# Nanobody variants against a bacterial acylphosphatase

Target, a bacterial acylphosphatase: MATHLHITGIVQGVGYRASFDAEARRLNLSGWVRNRRDGSVEALVDGPAEAIENIIAWSRRGPSLARVTDVHVSVVDSPPPHPGRFEVLPTA

Starting nanobody: QLQLVESGGGLVQAGGSMRLSCAASGTSTIIKMGWHRQAPGKQRELVAKIFLDAITYDDSVKGRFTISRDNTKNTVYLQMNSLKVEDTAVYYCAARPNSGPHKDYWGQGTQVTVSS

Modelled complex:
């Protein structure tokens, strides 16, 4: 199982996705992050619960230019496709 | 809004057992629920939590306390066994919903007093 984040606000064009990738790698999380065409950022993360809690807390702050209005957290059955990797996926 | 109602506290002799309950009401799915305690003159400290499916205990209560959750009722329980005088504290329920403001919601607390 993995943890899905749906992130809304002023979160595109402000370095959010790149910063999320850096933080996820620092925490040794598996998964991915991508922009959505509706202006949101979407991520899937997998790892120890403490690391997941930390990335969720970071995601609500984001980089200094971001204005995060909500982070919706859910559990999904599908793990990330490449264990031990964190990827930036194309905009969808 | 999320509201938390604790129950189950009171007076118990050392070596005894007690079960605390905390019911969360509101429309949100909850990703974290747990218990903290505050003894007189001390800071509030984590006792046990359930985050997603992961359970964490403070070292001082491992093997004696058990946290559990009934997702159908949005209720968390703390079974406290082999109670010691140092477990005397106000016990607070805390919960965090899966979206909305980045903050924990807290109950009013329930007193647990362990007598020798």
């Amino acid at each position: 199982m993995a943890t899905h984040l749906h992130i809304t606000g002023i979160v595109q064009g402000v370095g959010y996705r790149a910063s999320f990738d850096a933080e996820a790698r620092r925490l040794n999380l598996s998964g991915w992050v991508r922009n959505r065409r509706d202006g949101s950022v979407e991520a899937l993360v997998d790892g120890p619960a403490e690391a997941i809690e930390n990335i969720i807390a970071w995601s609500r702050r984001g980089p200094s230019l971001a204005r995060v209005t909500d982070v919706h957290v859910s559990v999904v059955d599908s793990p990330p496709p490449h264990p031990g990797r964190f990827e930036v996926l194309p905009t969808a | 809004q999320l509201q938390l109602v604790e129950s189950g506290g009171g007076l118990v002799q050392a070596g005894g057992s007690m079960r605390l309950s905390c019911a969360a009401s509101g429309t949100s799915t909850i990703i974290k629920m747990g218990w903290h305690r505050q003894a007189p003159g001390k800071q509030r400290e984590l006792v046990a939590k359930i985050f997603l499916d992961a359970i964490t205990y403070d070292d001082s209560v491992k093997g004696r306390f058990t946290i559990s959750r009934d997702n159908t009722k949005n209720t968390v329980y703390l079974q406290m066994n082999s109670l010691k005088v140092e477990d005397t504290a106000v016990y607070y329920c805390a919960a965090r919903p899966n979206s909305g403001p980045h903050k924990d919601y807290w109950g009013q607390g329930t007193q647990v007093t362990v007598s020798s």

None of these binders was made or assayed; all structures and binding effects are computed predictions.

## Design 1: N98Y+P101D

Against the target, N98Y+P101D makes for a far worse predicted binder. The binder's CDR3 residue Asn98 hydrogen-bonds to the backbone of target Val73, while binder Pro101 has no stable partner. The variant cannot be placed reliably, perhaps because tyrosine is too bulky here. The starting nanobody remains the parent sequence.

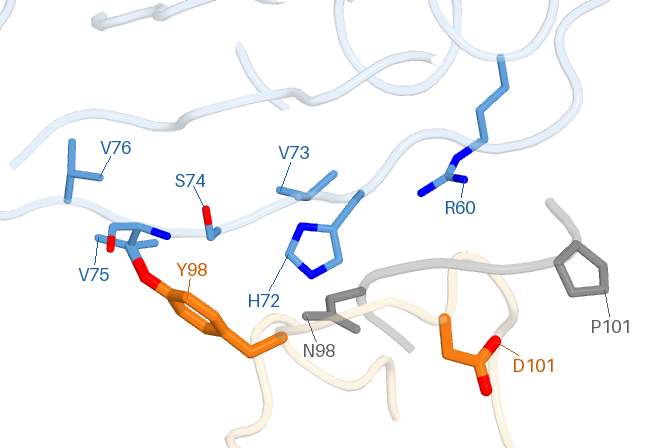
N98Y+P101D, with old side chains gray, new ones orange, and target residues including Arg60, His72 and Val73 blue. In every panel, a dashed line is a polar contact in that particular model; the text counts only contacts that most of the models share.

## Design 2: T29D+D53T

When it comes to T29D+D53T, predicted binding gets better. In CDR1, Thr29 has no lasting contact, whereas Asp29 hydrogen-bonds to target His72. CDR2 position 53 goes from grazing target Met1 to grazing Val75. The new bond plausibly helps, though neither edit is isolated. This becomes the parent sequence.

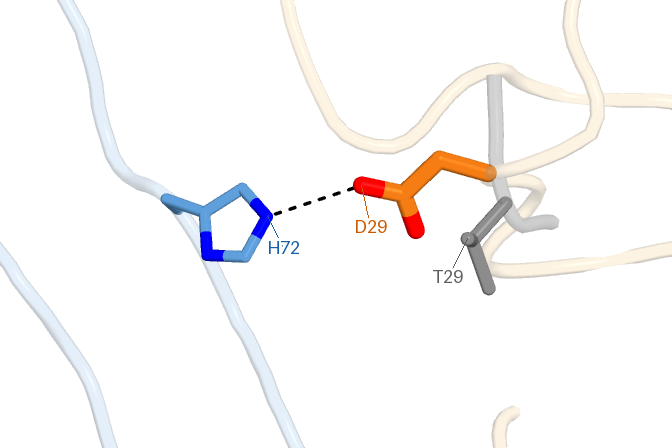
T29D beside target His72.

## Design 3: F51Y+S99H

With F51Y+S99H in place, the binder is predicted to hold the target far more tightly. Either ring at CDR2 position 51 rests against target Glu53 and Ile56, and CDR3 position 99 still only skims the strand around target Asp70. Binder Ile31 and His102 gain contact with target Ile56 and Val71, respectively, but the contacts hardly explain so large a gain. Both edits carry forward.

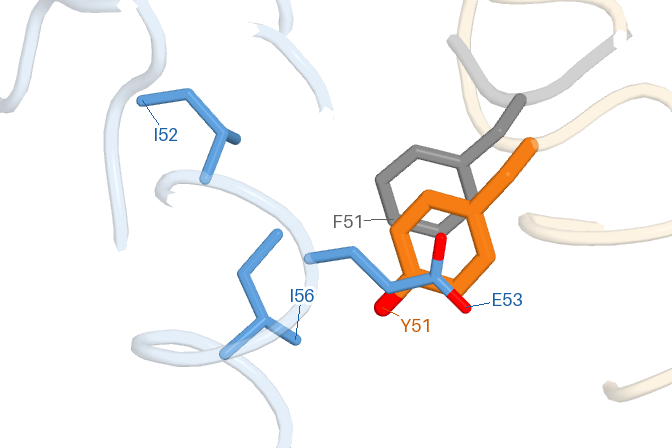
F51Y with target Ile52, Glu53 and Ile56.

## Design 4: Y51F+R96L

Looking at Y51F+R96L, the computed binding verdict is favorable. Lacking the hydroxyl, binder Phe51 reaches target Ala49 and Ile52 as well as Glu53 and Ile56. In CDR3, neutral Leu96 replaces a positive charge near target Arg60, probably easing repulsion. Binder His99 also gains a hydrogen bond to target Asp70. Either edit may contribute, and both enter the parent sequence.

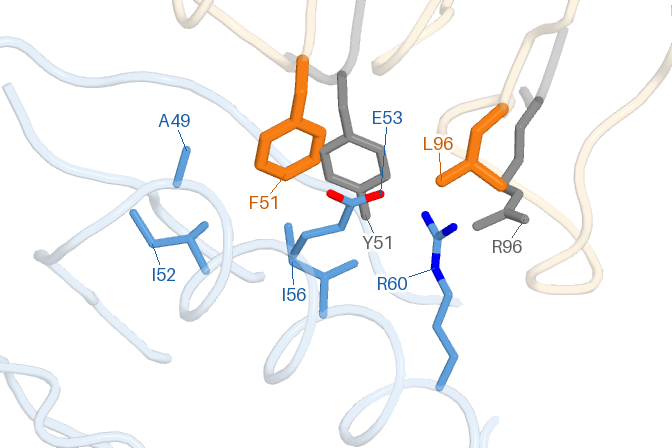
Y51F+R96L with target Ala49, Ile52, Glu53, Ile56 and Arg60.

## Design 5: N98Y+H102L

What is modeled here is N98Y+H102L, and it appears to impair binding severely. In the parent sequence, Asn98 hydrogen-bonds to target His72 and the Val73 backbone, and binder His102 to target Arg60. Tyrosine is much larger than asparagine, and leucine has no polar group to offer. No trustworthy complex emerges, so the cause is uncertain, and both edits are dropped.

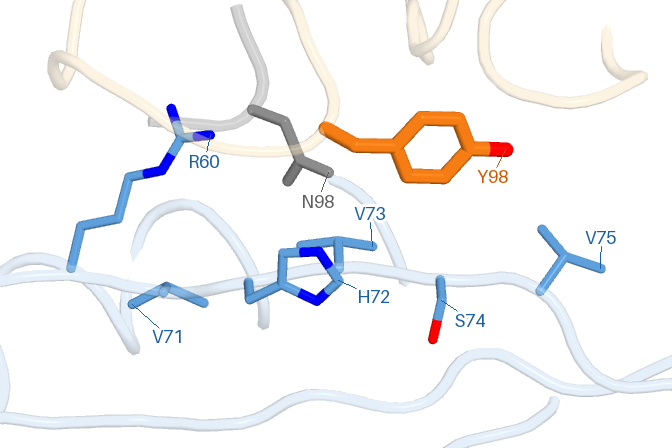
N98Y with target Arg60 and Val71 through Val75.

## Design 6: N98S+H102N

N98S+H102N makes for a much poorer binder in the prediction. Binder Ser98 makes backbone hydrogen bonds but lacks asparagine's bond to target His72. Binder Asn102 still meets target Ala57 and Arg60, yet loses Ile56 and the Arg60 hydrogen bond. Polarity without the right reach seems insufficient. The parent sequence stands.

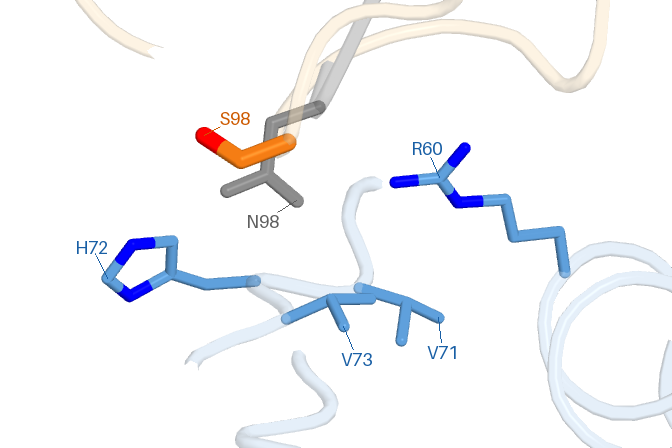
N98S with target Arg60, Val71, His72 and Val73.

## Design 7: L52S+N98T

Now, with L52S+N98T, modeled binding gets far worse. CDR2 Leu52 normally covers target Val73 and Val75, a hydrophobic patch that small, polar serine should suit poorly. Threonine also removes the amide of binder Asn98. These explanations are tentative, since the variant's placement is unresolved, and neither edit is kept.

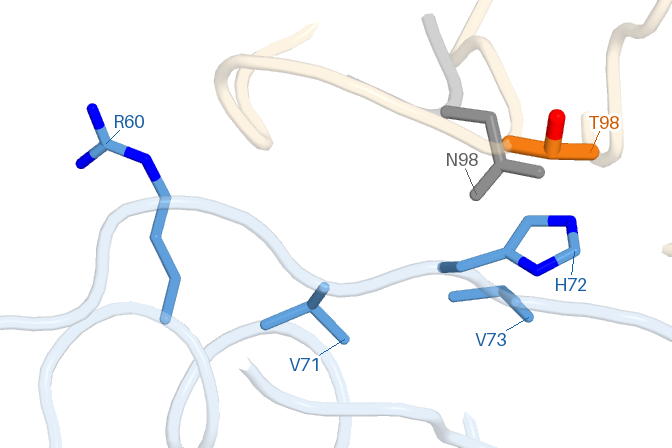
N98T with target Arg60, Val71, His72 and Val73.

## Design 8: L96I+G100Q

Once L96I+G100Q is introduced, the binder is expected to bind far more loosely. Binder position 96 loses its faint contact with target Arg60, and binder Gln100 merely brushes target Arg60, Thr69 and Asp70. Nearby, binder Asn98 and His99 lose hydrogen bonds to target Arg60 and Asp70, respectively. Adding a beta-branched residue or removing flexible glycine may distort CDR3. The parent sequence is retained.

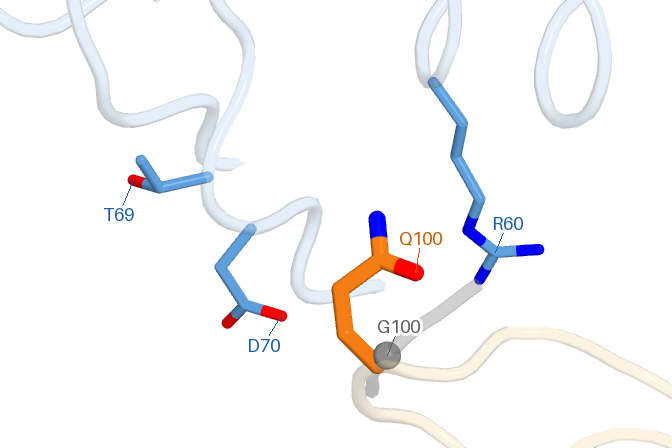
G100Q with target Arg60, Thr69 and Asp70.

## Design 9: D29Y+H102Y

For D29Y+H102Y, the predicted verdict is strongly unfavorable. Binder Tyr29 gives up the hydrogen bond to target His72. Binder Tyr102 leans on target Arg60 without histidine's hydrogen bond or its contacts with target Ile56 and Ala57. Binder Leu52 also leaves its valine patch, suggesting that the larger rings shift the interface. Both edits are discarded.

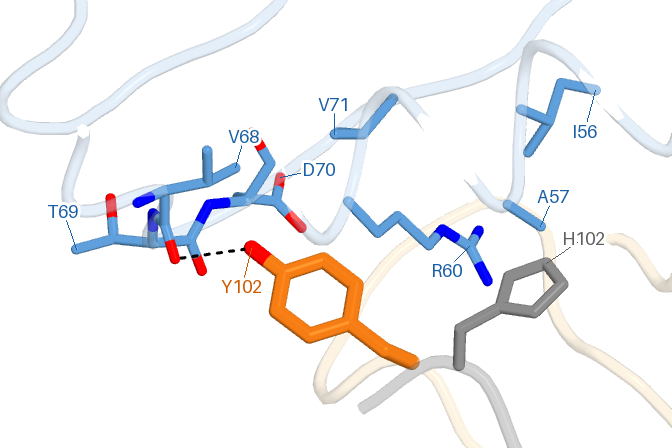
H102Y with target Ile56, Ala57, Arg60 and Val68 through Val71.

## Design 10: T56S+N98I

The model here carries T56S+N98I, which appears to weaken binding greatly. CDR2 Thr56 has no consistent target contact, so suspicion falls on binder position 98, where isoleucine cannot reproduce the amide's hydrogen bonds. Without a dependable structure or a single edit, that remains an inference. The parent sequence stays.

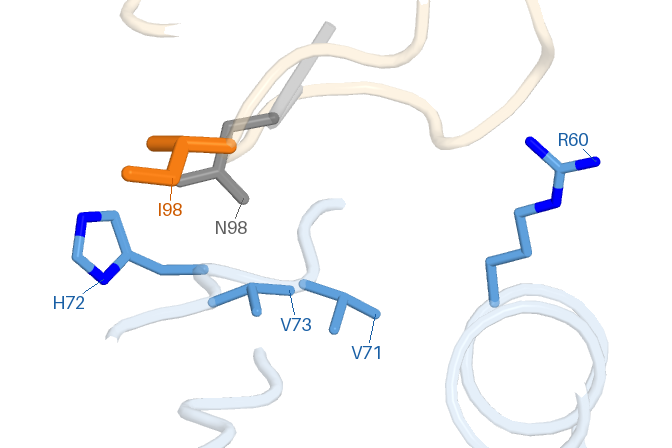
N98I with target Arg60, Val71, His72 and Val73.

## Design 11: F51L+L52I

Against the target, F51L+L52I yields a far worse predicted binder. Binder Leu51 keeps only target Glu53, losing Ala49, Ile52 and Ile56. Binder Ile52 keeps target Val75 but loses Val73. Both edits preserve hydrophobicity, so size and shape probably matter too. Neither carries forward.

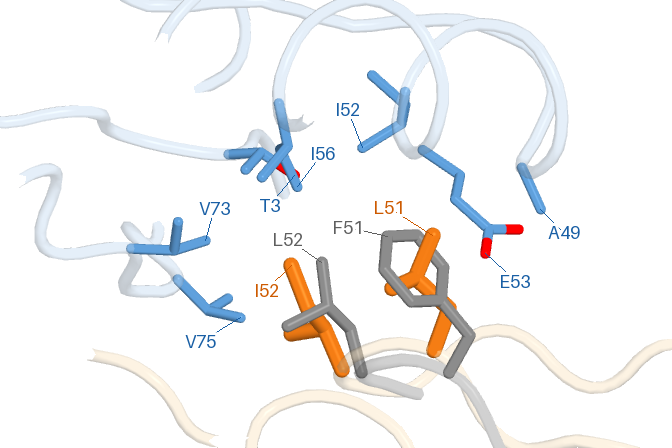
F51L+L52I with target residues including Ala49, Ile52, Glu53, Ile56, Val73 and Val75.

## Design 12: H99S+H102D

When it comes to H99S+H102D, computed binding gets worse. Binder Ser99 lacks histidine's hydrogen bond to target Asp70. Binder Asp102 loses target Ile56 and the Arg60 hydrogen bond, but forms a salt bridge with target Arg61. That charge pair may explain why the setback is milder than in the preceding designs that replace His102. The parent sequence is unchanged.

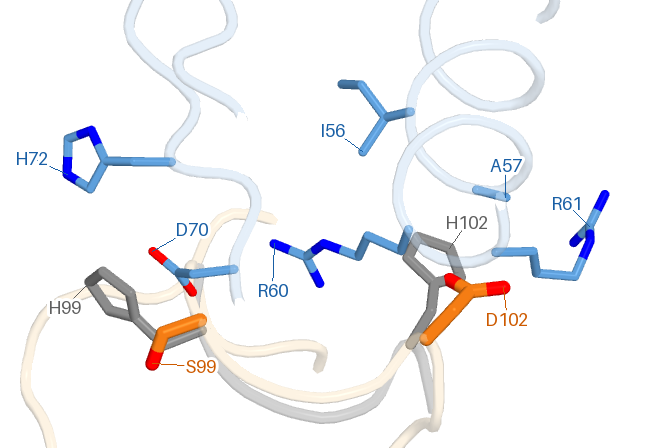
H99S+H102D with target Ile56, Ala57, Arg60, Arg61, Asp70 and His72.

## Design 13: N98K+H102L

With N98K+H102L installed, the binder is predicted to bind much more weakly. Lysine replaces the compact binder Asn98 with a long, positive side chain near target Arg60, while leucine removes the binder His102 ring that hydrogen-bonds to that arginine. Either could hurt, but the modeled arrangement is too uncertain to say how. The edits are set aside.

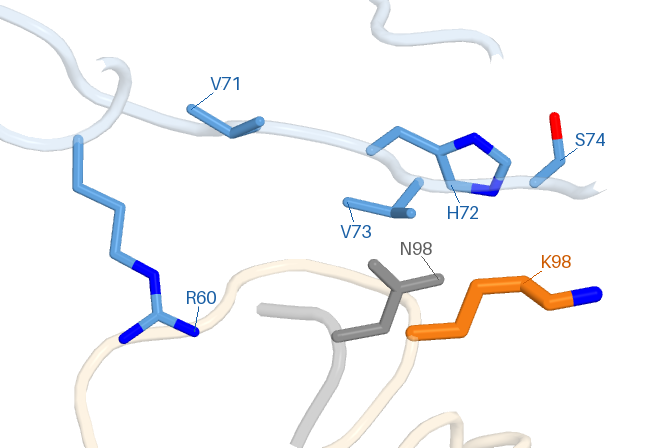
N98K with target Arg60 and Val71 through Ser74.

## Design 14: D29I+L96Y

Looking at D29I+L96Y, the modeled verdict is heavily unfavorable. Isoleucine cannot supply the hydrogen bond between binder Asp29 and target His72, and tyrosine may crowd target Arg60, which binder Leu96 only grazes. No reliable binding geometry is available to confirm either idea. The parent sequence holds.

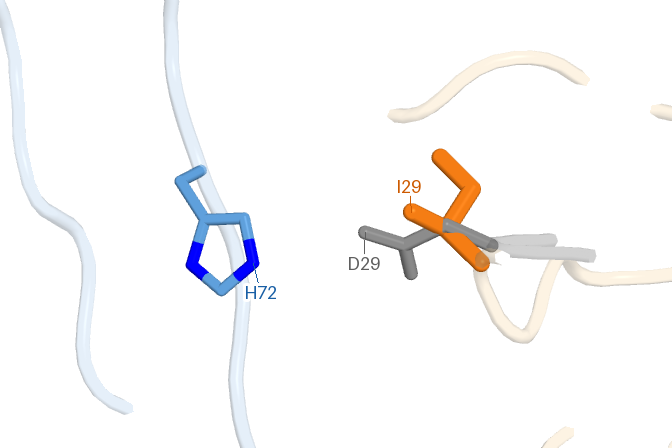
D29I laid onto the parent sequence's pose, beside target His72.

## Design 15: I31L+H102L

Modeled in this case is I31L+H102L, and it appears to impair binding sharply. CDR1 Leu31 contacts target Val73, as isoleucine does. Binder Leu102 stays against target Ala57 and Arg60 but loses Ile56 and the Arg60 hydrogen bond. Binder Asn98 and His99 lose contacts too, hinting at a poorly seated CDR3. Neither edit is retained.

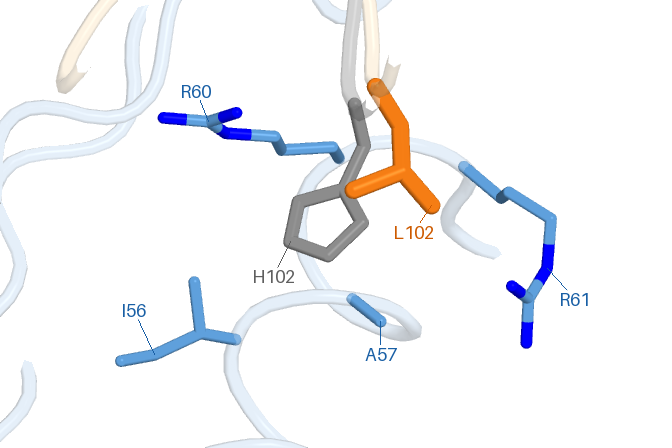
H102L with target Ile56, Ala57, Arg60 and Arg61.

## Design 16: I31D+P97W

I31D+P97W makes for a far weaker binder by prediction. Aspartate puts a charge where binder Ile31 meets hydrophobic target Val73. Tryptophan replaces binder Pro97, whose rigidity may position its backbone for a hydrogen bond to target Arg60. The variant has no convincing placement, leaving the cause open, and the parent sequence is kept.

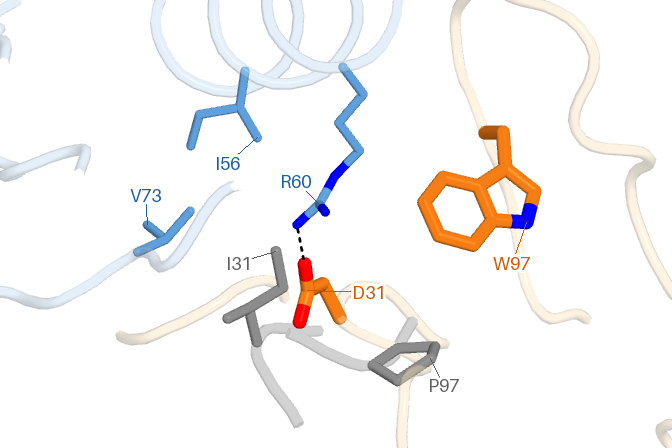
I31D+P97W with target Ile56, Arg60 and Val73.

## What the predictions favor

The best sequence is design 4, which carries T29D+D53T+R96L+S99H and is predicted to bind far better than the start.

Its sequence: QLQLVESGGGLVQAGGSMRLSCAASGTSDIIKMGWHRQAPGKQRELVAKIFLTAITYDDSVKGRFTISRDNTKNTVYLQMNSLKVEDTAVYYCAALPNHGPHKDYWGQGTQVTVSS

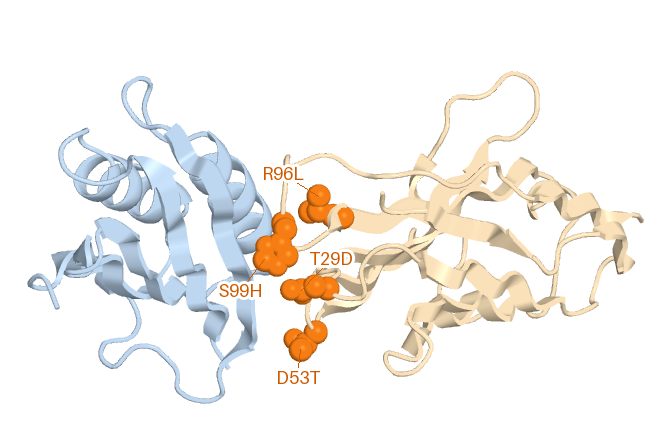
The whole final complex, with the target pale blue, the binder pale orange and side chains that differ from the start as orange spheres.

Along the target's helix, the predictions favor an aromatic ring at binder position 51, with phenylalanine covering target Ala49, Ile52, Glu53 and Ile56. Binder Lys32 and Lys49 supply positive charges for target Glu53. Binder His102 combines close packing with a hydrogen bond to target Arg60, beside which binder Leu96 is neutral.

Along the target's strand, they favor hydrophobic binder Ile31 and Leu52 over the patch formed by target Val73 and Val75. They also favor well-placed polar groups: binder Asp29 for target His72, binder His99 for target Asp70, and binder Asn98 for target His72 and the Val73 backbone.

Because the edits come in pairs, each position's role is inferred. Still, the predictions argue against replacing binder Asn98 or His102, trimming or reshaping the hydrophobic contacts, disturbing binder Pro97 or Gly100, or putting positive charge beside target Arg60.